Designing a minibinder for a Chitinophaga GIY-YIG nuclease family protein

How does a small helical protein cover a surface where oily and charged groups lie side by side? This site on a GIY-YIG nuclease family protein from Chitinophaga mixes aromatic and aliphatic side chains with serine, asparagine, glutamate and arginine. Burying the nonpolar groups is generally favorable, while polar groups need partners to replace the water they lose.

Target sequence: MQINIRKEMTYGSNDKAIPAFARHFYVYIMTDEAHSLLFVGLTNNLFRDVQLHRNGQMEGLPQDKRMHKLVYLEYHEELSEGIWRRNEIFNDTLINQVSLIVQANPAWEDLTPGLEEPVQ

Starting binder, 91 residues: QRRRRRLDRLARIMLRIMRKKGIRVYNYSFEDLEELFEENKDIVTEEEREAFEEFLENADEEEKEFFMEMLRIMVRMLEEEERERRRRRRR

This is the structural model for those sequences.
């Protein structure tokens, strides 16, 4: 149940540790089987994003648009660096985006098999 | 580089305030965040307060916009995580 909470909530004790916001972020590139389209994304849950892409449910793409291959990853500990980097790659030319992939992953291997669902 | 890392720290401070107060506001301005900070100085350390006040006094529009983008993304990510946790509990 998701309920919007008013700004003026009653004060409670807040000495309990509030879980820190995630410190593991990935800038990634997904592609189709023909390598004809690239999606540059940023996430704190790479496994979930890949599943959404494969199921055609990624927000920001047409419904049922599927991409099956994860071909590039960059790890970032800070969100600000992830945002900057994702924007830098997203705004670059296709040639430079392909060059980035080729330098790290010359065989264009699908990196998905190495992923594990986050443990809760 | 250092400037962006400072923004990470400041955004995490604001996120902590929002979570402690149970506030889930999606349509906020930078001014709304200033007010929220002013109302909640008592739950941050003196070092944190000084850092945030320096930011408020000195940030240019680009830094403010980047800060707002960071915070919106953080809130979205946390809400997605909470939604996933609720689904697992309901199985």
């Amino acid at each position: 149940m998701q309920i919007n909470i008013r700004k003026e909530m009653t004060y409670g004790s807040n000495d309990k540790a509030i879980p820190a916001f995630a410190r593991h972020f990935y800038v990634y590139i997904m592609t189709d089987e023909a390598h004809s389209l690239l999606f540059v994304g940023l996430t704190n849950n790479l496994f979930r994003d890949v599943q959404l892409h494969r199921n055609g449910q990624m927000e920001g793409l047409p419904q049922d648009k599927r991409m099956h291959k994860l071909v590039y990853l960059e790890y970032h500990e800070e969100l600000s660096e992830g945002i900057w980097r994702r924007n830098e790659i997203f705004n670059d030319t296709l040639i430079n985006q392909v060059s980035l992939i080729v330098q790290a992953n010359p065989a264009w291997e699908d990196l998905t098999p190495g992923l594990e669902e986050p443990v809760q | 580089q250092r400037r962006r890392r400072r923004l990470d720290r400041l955004a995490r401070i604001m996120l902590r305030i929002m979570r402690k107060k149970g506030i889930r506001v999606y349509n906020y301005s930078f001014e709304d965040l200033e007010e929220l900070f002013e109302e909640n100085k008592d739950i941050v350390t003196e070092e944190e307060r000084e850092a945030f006040e320096e930011f408020l006094e000195n940030a240019d529009e680009e830094e403010k916009e980047f800060f707002m983008e960071m915070l919106r993304i953080m809130v979205r990510m946390l809400e997605e995580e909470e939604r996933e946790r609720r689904r697992r509990r309901r199985r």

All structures and outcomes here are computed rather than measured. The binder meets the target through its helices 1 and 4. Each variant is made from the running best, initially the starting design.

Problem: In binder helix 4, Ile73 rests against target Leu79 and Ile83, and Glu80 forms a salt bridge with target Arg48. Is the I73T/E80Q variant predicted to bind more tightly than the running best?

Solution: Yes, tighter binding is predicted, and both replacements are kept. The pose shifts: Thr73 retains target Leu79, and Gln80 lies against target Arg48 and hydrogen-bonds to it. A neutral partner apparently suffices for that arginine, though neither replacement can be credited alone.

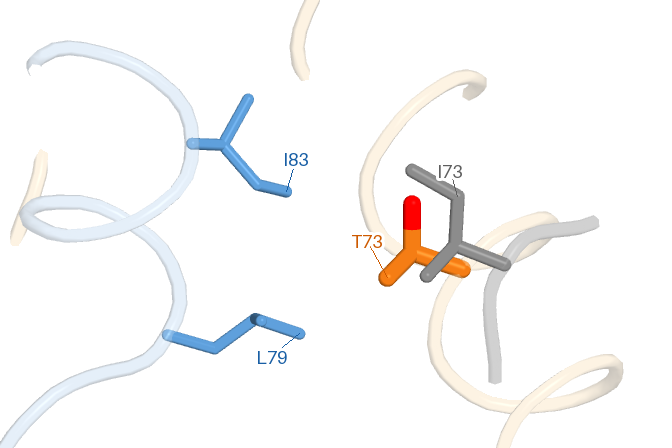
I73T is shown with the old side chain gray, the new one orange, and target Leu79 and Ile83 blue. These views use one predicted model apiece and draw its polar contacts as dashes; the text counts only contacts that most of the models share.

Problem: In binder helix 4, Met77 contacts target Phe21, Phe25, Thr43 and Asn44, while binder Glu81 has no lasting partner. How would M77F/E81Y change the modelled interaction?

Solution: It would weaken it. In a shifted pose, Phe77 trades target Phe21 for Leu42, Tyr81 meets target Pro19, and helix 1 loses hydrogen bonds to target Leu79 and Ser80. The added bulk may displace that helix.

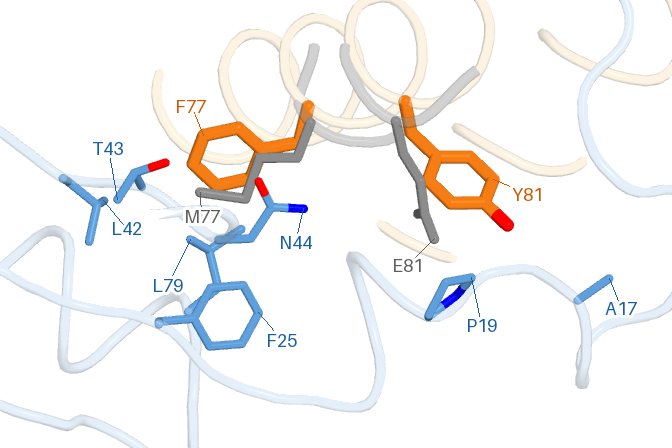
M77F/E81Y is shown with target residues including Pro19, Phe25, Leu42, Thr43 and Asn44.

Problem: Neither binder Lys21, in helix 1, nor Arg83, in helix 4, steadily touches the target. Is K21L/R83E expected to bind less or more avidly than the running best?

Solution: Far less avidly, by prediction. Leu21 grazes target Met9 and Glu83 stays unengaged. Binder Glu84 gains a hydrogen bond to target Asn45, but helix 1 loses bonds to target Leu79 and Ser80. The effect seems indirect, perhaps through altered charge.

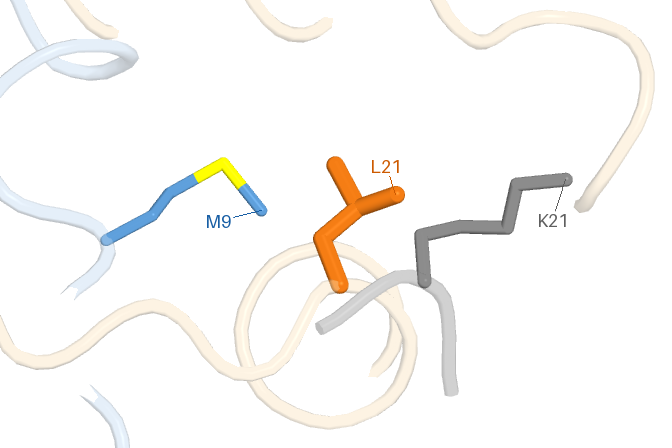
K21L is shown beside target Met9.

Problem: Binder Tyr26, in a loop, brushes target Ile5, and Leu78, in helix 4, leans on target Phe21. What is the impact of Y26K/L78A on predicted binding strength?

Solution: It decreases. Neither new residue holds a contact, the pose shifts, and binder Asp8 loses hydrogen bonds to target Leu79 and Ser80. Either replacement could be responsible.

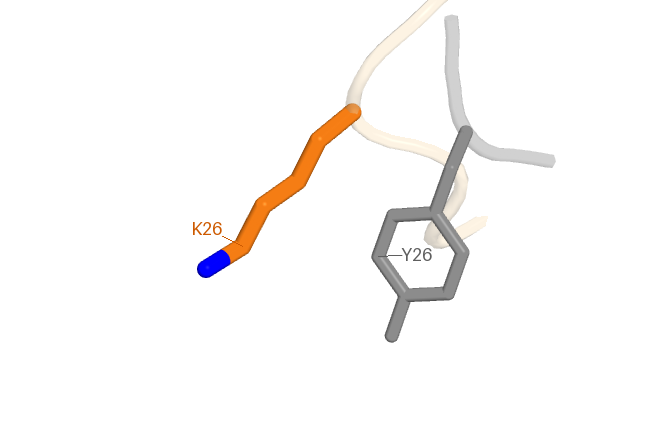
Y26K is shown with the old binder laid onto the new pose and no target residue close enough to draw.

Problem: Binder Arg19, in helix 1, touches target Ile18 and hydrogen-bonds to the backbone of target Pro19; Glu82, in helix 4, has no steady partner. True or false: R19N/E82Q weakens predicted binding?

Solution: True, it is predicted to be weaker. The pose shifts, and both new amides settle against target Tyr11, which apparently does not compensate for the rearrangement.

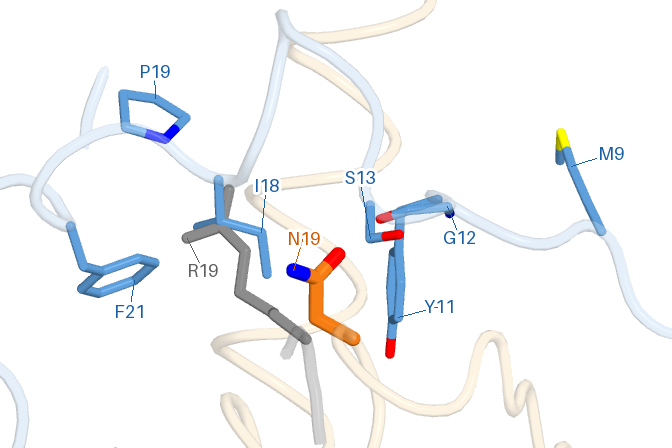
R19N is shown with target residues including Tyr11, Ile18 and Pro19.

Problem: Binder Leu15, in helix 1, contacts target Phe21; Glu69, in helix 4, touches target Ile83 and hydrogen-bonds to target Asn87. Is L15R/E69Y predicted to bind more tightly?

Solution: No, predicted binding is much weaker. In a shifted pose, Arg15 only skims target Pro19 and Phe21, while Tyr69 keeps target Ile83 without the hydrogen bond. Poorer nonpolar packing and the missing polar link may both contribute.

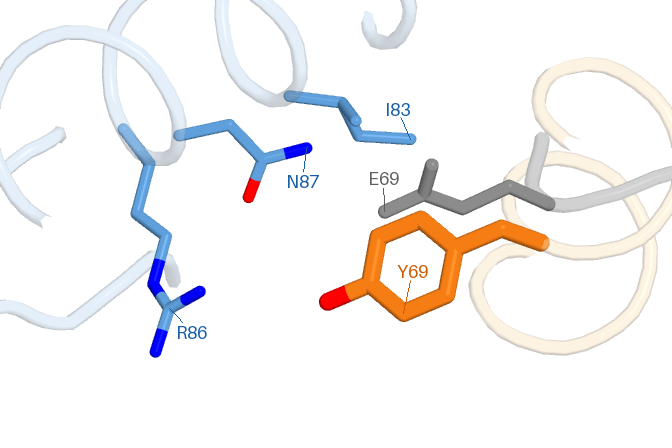
E69Y is shown with target Ile83, Arg86 and Asn87.

Problem: In binder helix 4, Met70 covers target Ser80 and Ile83, and Leu78 meets target Phe21. How would M70V/L78A change the modelled interaction?

Solution: It would strengthen it, making this the running best. Val70 keeps the methionine's partners, Ala78 lightly touches target Phe21, and binder Arg85 reaches target Pro19. Compact valine may fill the space with less flexibility to lose. L78A has now appeared in both a loss and a gain, so the accompanying replacement matters.

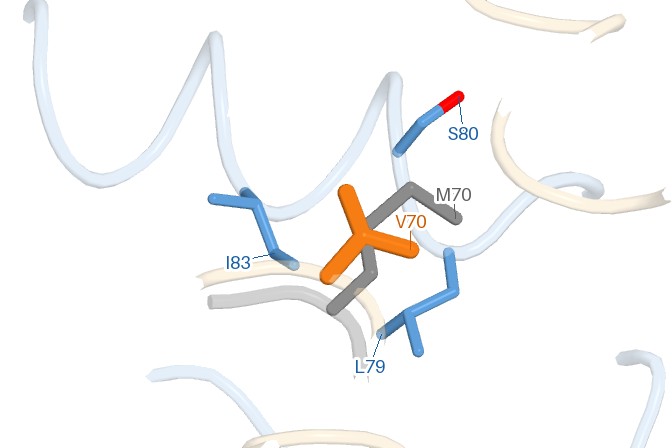
M70V is shown with target Leu79, Ser80 and Ile83.

Problem: In binder helix 1, Arg4 contacts target Trp84, forms a salt bridge with target Glu81 and makes a backbone hydrogen bond to target Ser80. Binder Asp8 sits against the like-charged target Glu78 and hydrogen-bonds to the target's Leu79 and Ser80 backbone and Ser80 side chain. Is R4Y/D8L expected to bind less or more avidly?

Solution: Far less avidly, by prediction. No reliable pose emerges, so the new contacts are unknown. One plausible cause is that leucine's side chain cannot make aspartate's hydrogen bonds.

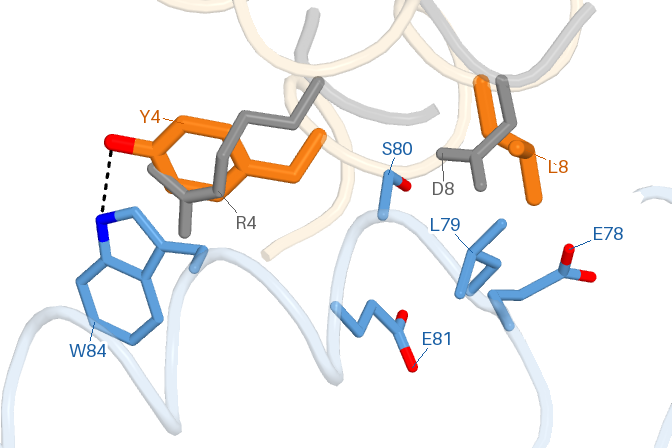
R4Y/D8L is shown with target Glu78, Leu79, Ser80, Glu81 and Trp84.

Problem: Binder Asp8 holds that same network, while Arg24, in a loop, grazes target Glu8, Met9 and Thr10. What is the impact of D8N/R24Y on predicted binding strength?

Solution: It decreases. The pose shifts, and Tyr24 brushes target Ile5, Lys7 and Met9. Asn8 hydrogen-bonds only to the backbone of target Ser80, suggesting that a carboxylate serves this spot better than an amide, despite the nearby negative charge.

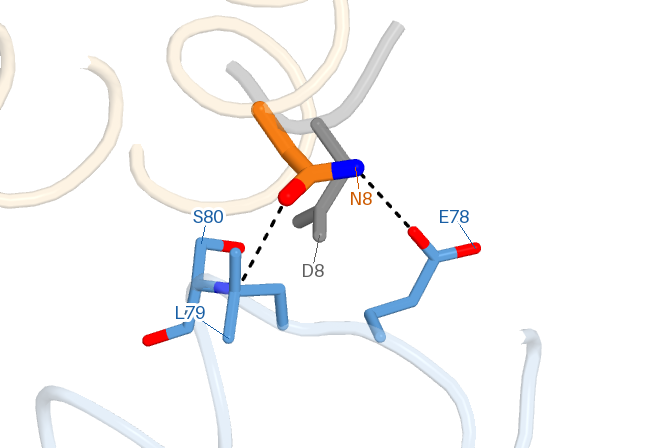
D8N is shown with target Glu78, Leu79 and Ser80.

Problem: Binder Arg19 rests on target Ile18, and Gly22, in the following loop, skims target Thr10 and Tyr11. True or false: R19P/G22P weakens predicted binding?

Solution: False; predicted binding barely shifts, and the running best stays. Neither proline engages the target. As the pose moves, binder Arg12 trades target Glu78 for Ile18, among other exchanges that may cancel out. Arg19 appears dispensable here.

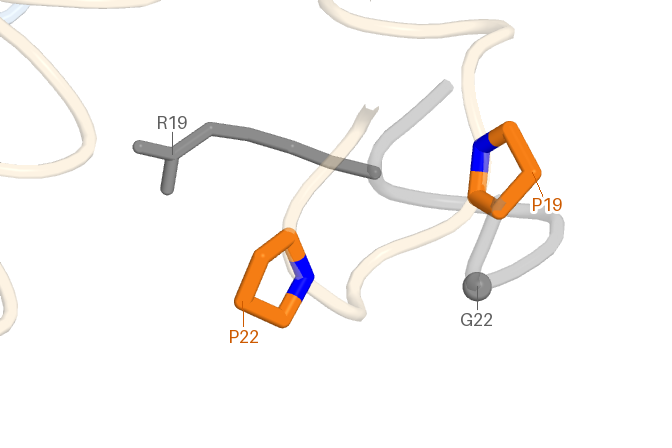
R19P/G22P is shown with the old binder laid onto the new pose and no target residue within drawing range.

Problem: Gln1, at the binder's tip, brushes target Glu81; Met74, in helix 4, contacts target Phe21 and Leu79. Is Q1K/M74V predicted to bind more tightly?

Solution: No, predicted binding is much weaker. Lys1 makes a backbone hydrogen bond to target Glu81, and Val74 keeps the methionine's partners. However, binder Met77 loses target Phe21, and binder Arg12 leaves its salt bridge with target Glu78 for that ring. Valine may fit less well, but the contacts hardly explain so large a drop.

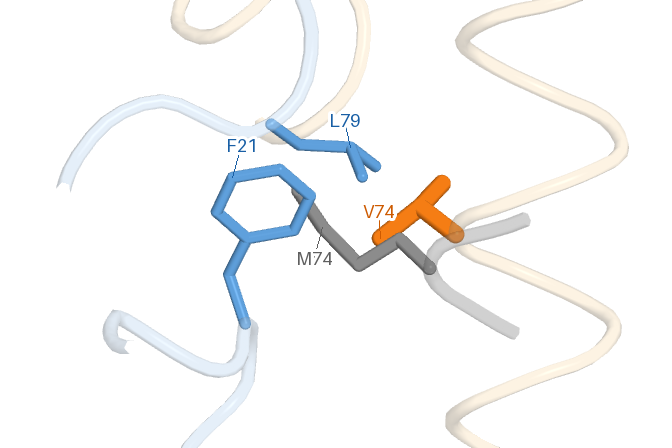
M74V is shown with target Phe21 and Leu79.

Problem: Binder Arg4 engages target Ser80, Glu81 and Trp84, while binder Glu82 lies near the like-charged target Asp15. How would R4F/E82K change the modelled interaction?

Solution: It would strengthen it, and both replacements carry forward. Phe4 gives up the salt bridge but keeps the backbone hydrogen bond and lies against target Ser80, Glu81 and Trp84. Lys82 has no steady partner, and binder Arg12 switches from target Glu78 to the backbone of Phe21 and Ala22. Aromatic packing, relief of repulsion, or both may help.

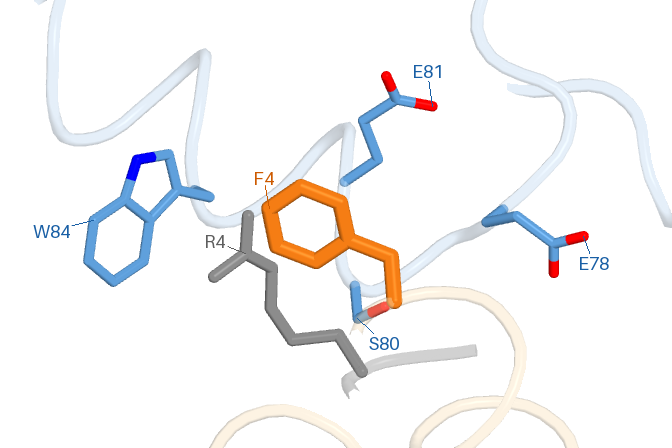
R4F is shown with target Glu78, Ser80, Glu81 and Trp84.

Problem: Binder Asp32, in helix 2, just reaches target Ile3, and binder Lys82 is unengaged. Is D32E/K82F expected to bind less or more avidly?

Solution: Less avidly, by prediction. Glu32 holds no contact, while Phe82 finds target Met9. The pose shifts, and binder Arg12 and Arg19 lose hydrogen bonds to the target's backbone at Pro19, Phe21 and Ala22. The new contact may draw the binder out of position.

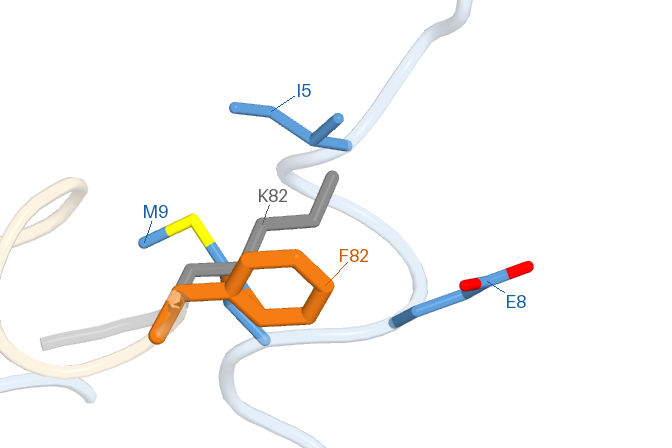
K82F is shown near target Ile5, Glu8 and Met9, with the old binder laid onto the new pose.

Problem: Binder Met18, in helix 1, has no lasting target contact, and binder Glu81 hydrogen-bonds to target Asn44. What is the impact of M18V/E81Y on predicted binding strength?

Solution: It increases, and this becomes the running best. In a shifted pose, Val18 remains unengaged, while Tyr81 covers target Ala20 and Phe21, a nonpolar patch that plausibly suits a ring. E81Y fared worse alongside M77F in an earlier background, so context matters, and Val18 may contribute indirectly.

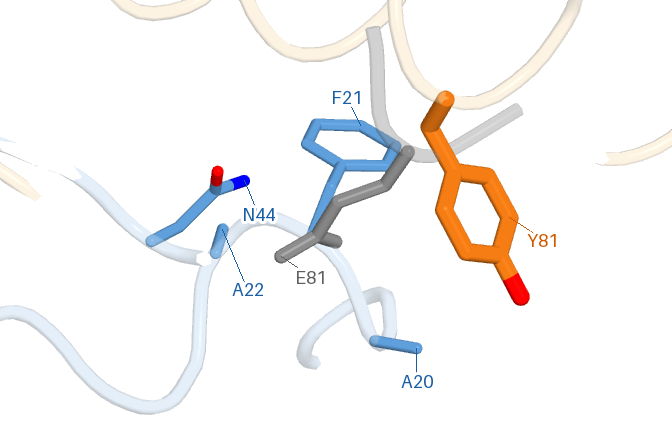
E81Y is shown with target Ala20, Phe21, Ala22 and Asn44.

Problem: Binder Arg5, in helix 1, forms a salt bridge with target Glu78, and binder Val70 sits against target Ser80 and Ile83. True or false: R5F/V70S weakens predicted binding?

Solution: True, it is predicted to be far weaker. The binder adopts a different pose in which neither new residue holds the target. Removing a charge pair and a nonpolar contact together probably loosens both helices.

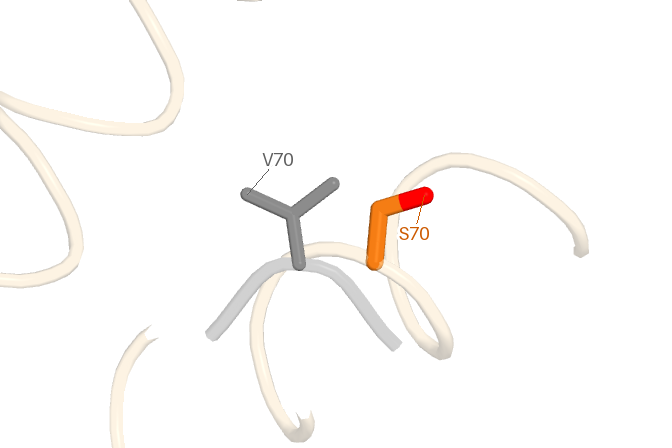
V70S is shown with the old binder laid onto the new pose and no target residue near enough to draw.

Problem: Binder Arg12, in helix 1, touches target Ile18, and binder Glu69 contacts target Ile83 and hydrogen-bonds to Asn87. Is R12F/E69F predicted to bind more tightly?

Solution: No, predicted binding is much weaker. Phe12 meets target Pro19 and Ala22, and Phe69 keeps only target Ile83. Both aromatic replacements at position 69 lose the hydrogen bond and accompany large drops, suggesting that it matters, although neither is tested alone.

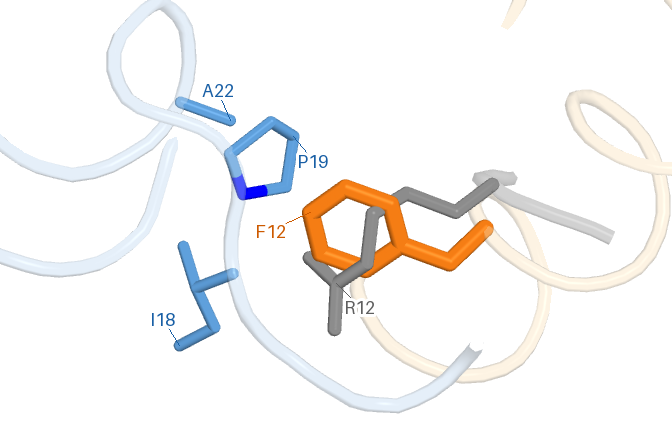
R12F is shown with target Ile18, Pro19 and Ala22.

Problem: Binder Leu7, in helix 1, rests on target Ser80, and Phe66, in helix 4, spans target Ser80, Ile83 and Trp84. How would L7T/F66I change the modelled interaction?

Solution: It would weaken it greatly. Thr7 loses contact, Ile66 only grazes target Ser80 and Trp84, and binder Thr73 loses its contact with target Ile83. The smaller side chains probably leave this target helix poorly covered.

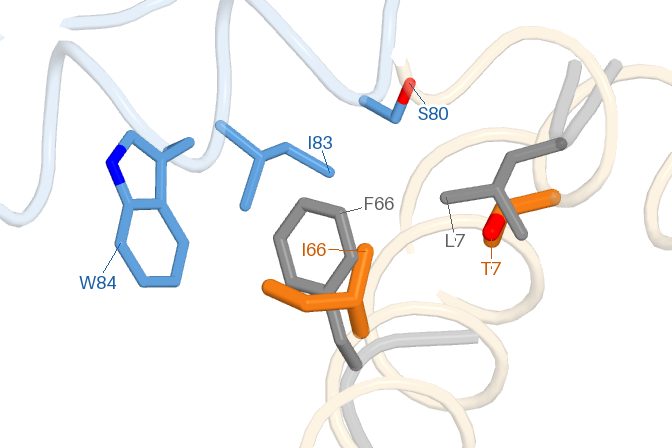
L7T/F66I is shown with target Ser80, Ile83 and Trp84.

The overall best carries R4F/M18V/M70V/I73T/L78A/E80Q/E81Y/E82K. It has a confidently modelled interface and is predicted to bind far better than the starting design.

Final sequence: QRRFRRLDRLARIMLRIVRKKGIRVYNYSFEDLEELFEENKDIVTEEEREAFEEFLENADEEEKEFFMEVLRTMVRMAEQYKRERRRRRRR

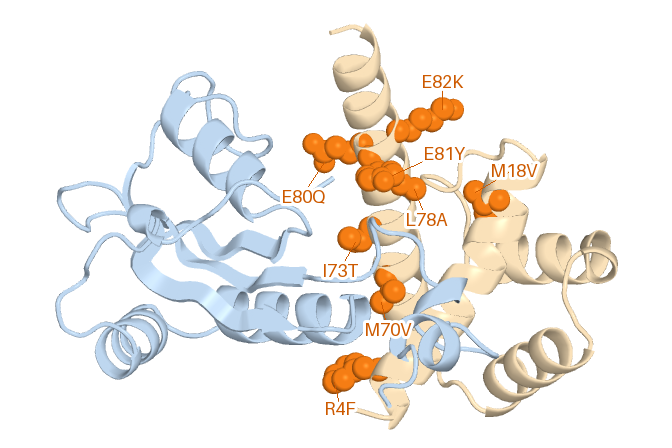
The final complex is shown with the target pale blue, the binder pale orange, and side chains that differ from the start as orange spheres.

What does this target want from a binder? Because the replacements come in pairs, the preferences at single positions are inferences. The predictions favor close nonpolar cover over the target helix bearing Leu79, Ser80, Ile83 and Trp84: rings at binder positions 4 and 66, leucine at 7, compact valine at 70 and threonine at 73, and flexible methionines at 74 and 77, the latter also reaching target Phe25, Thr43 and Asn44. Binder Leu15, Ala78 and Tyr81 gather around target Phe21.

The favored designs also supply polar partners. Binder Asp8 hydrogen-bonds to target Leu79 and Ser80, binder Arg5 pairs with target Glu78, and binder Glu69 bonds to target Asn87. Target Arg48 takes a neutral neighbor in binder Gln80 and a salt bridge from binder Glu84.

The predictions argue against losing the carboxylate at binder position 8, placing rings at 69 or 77, shrinking 7, 66 or 74, or putting serine at 70. They also caution against picking up outlying contacts, such as target Met9, at the expense of established hydrogen bonds.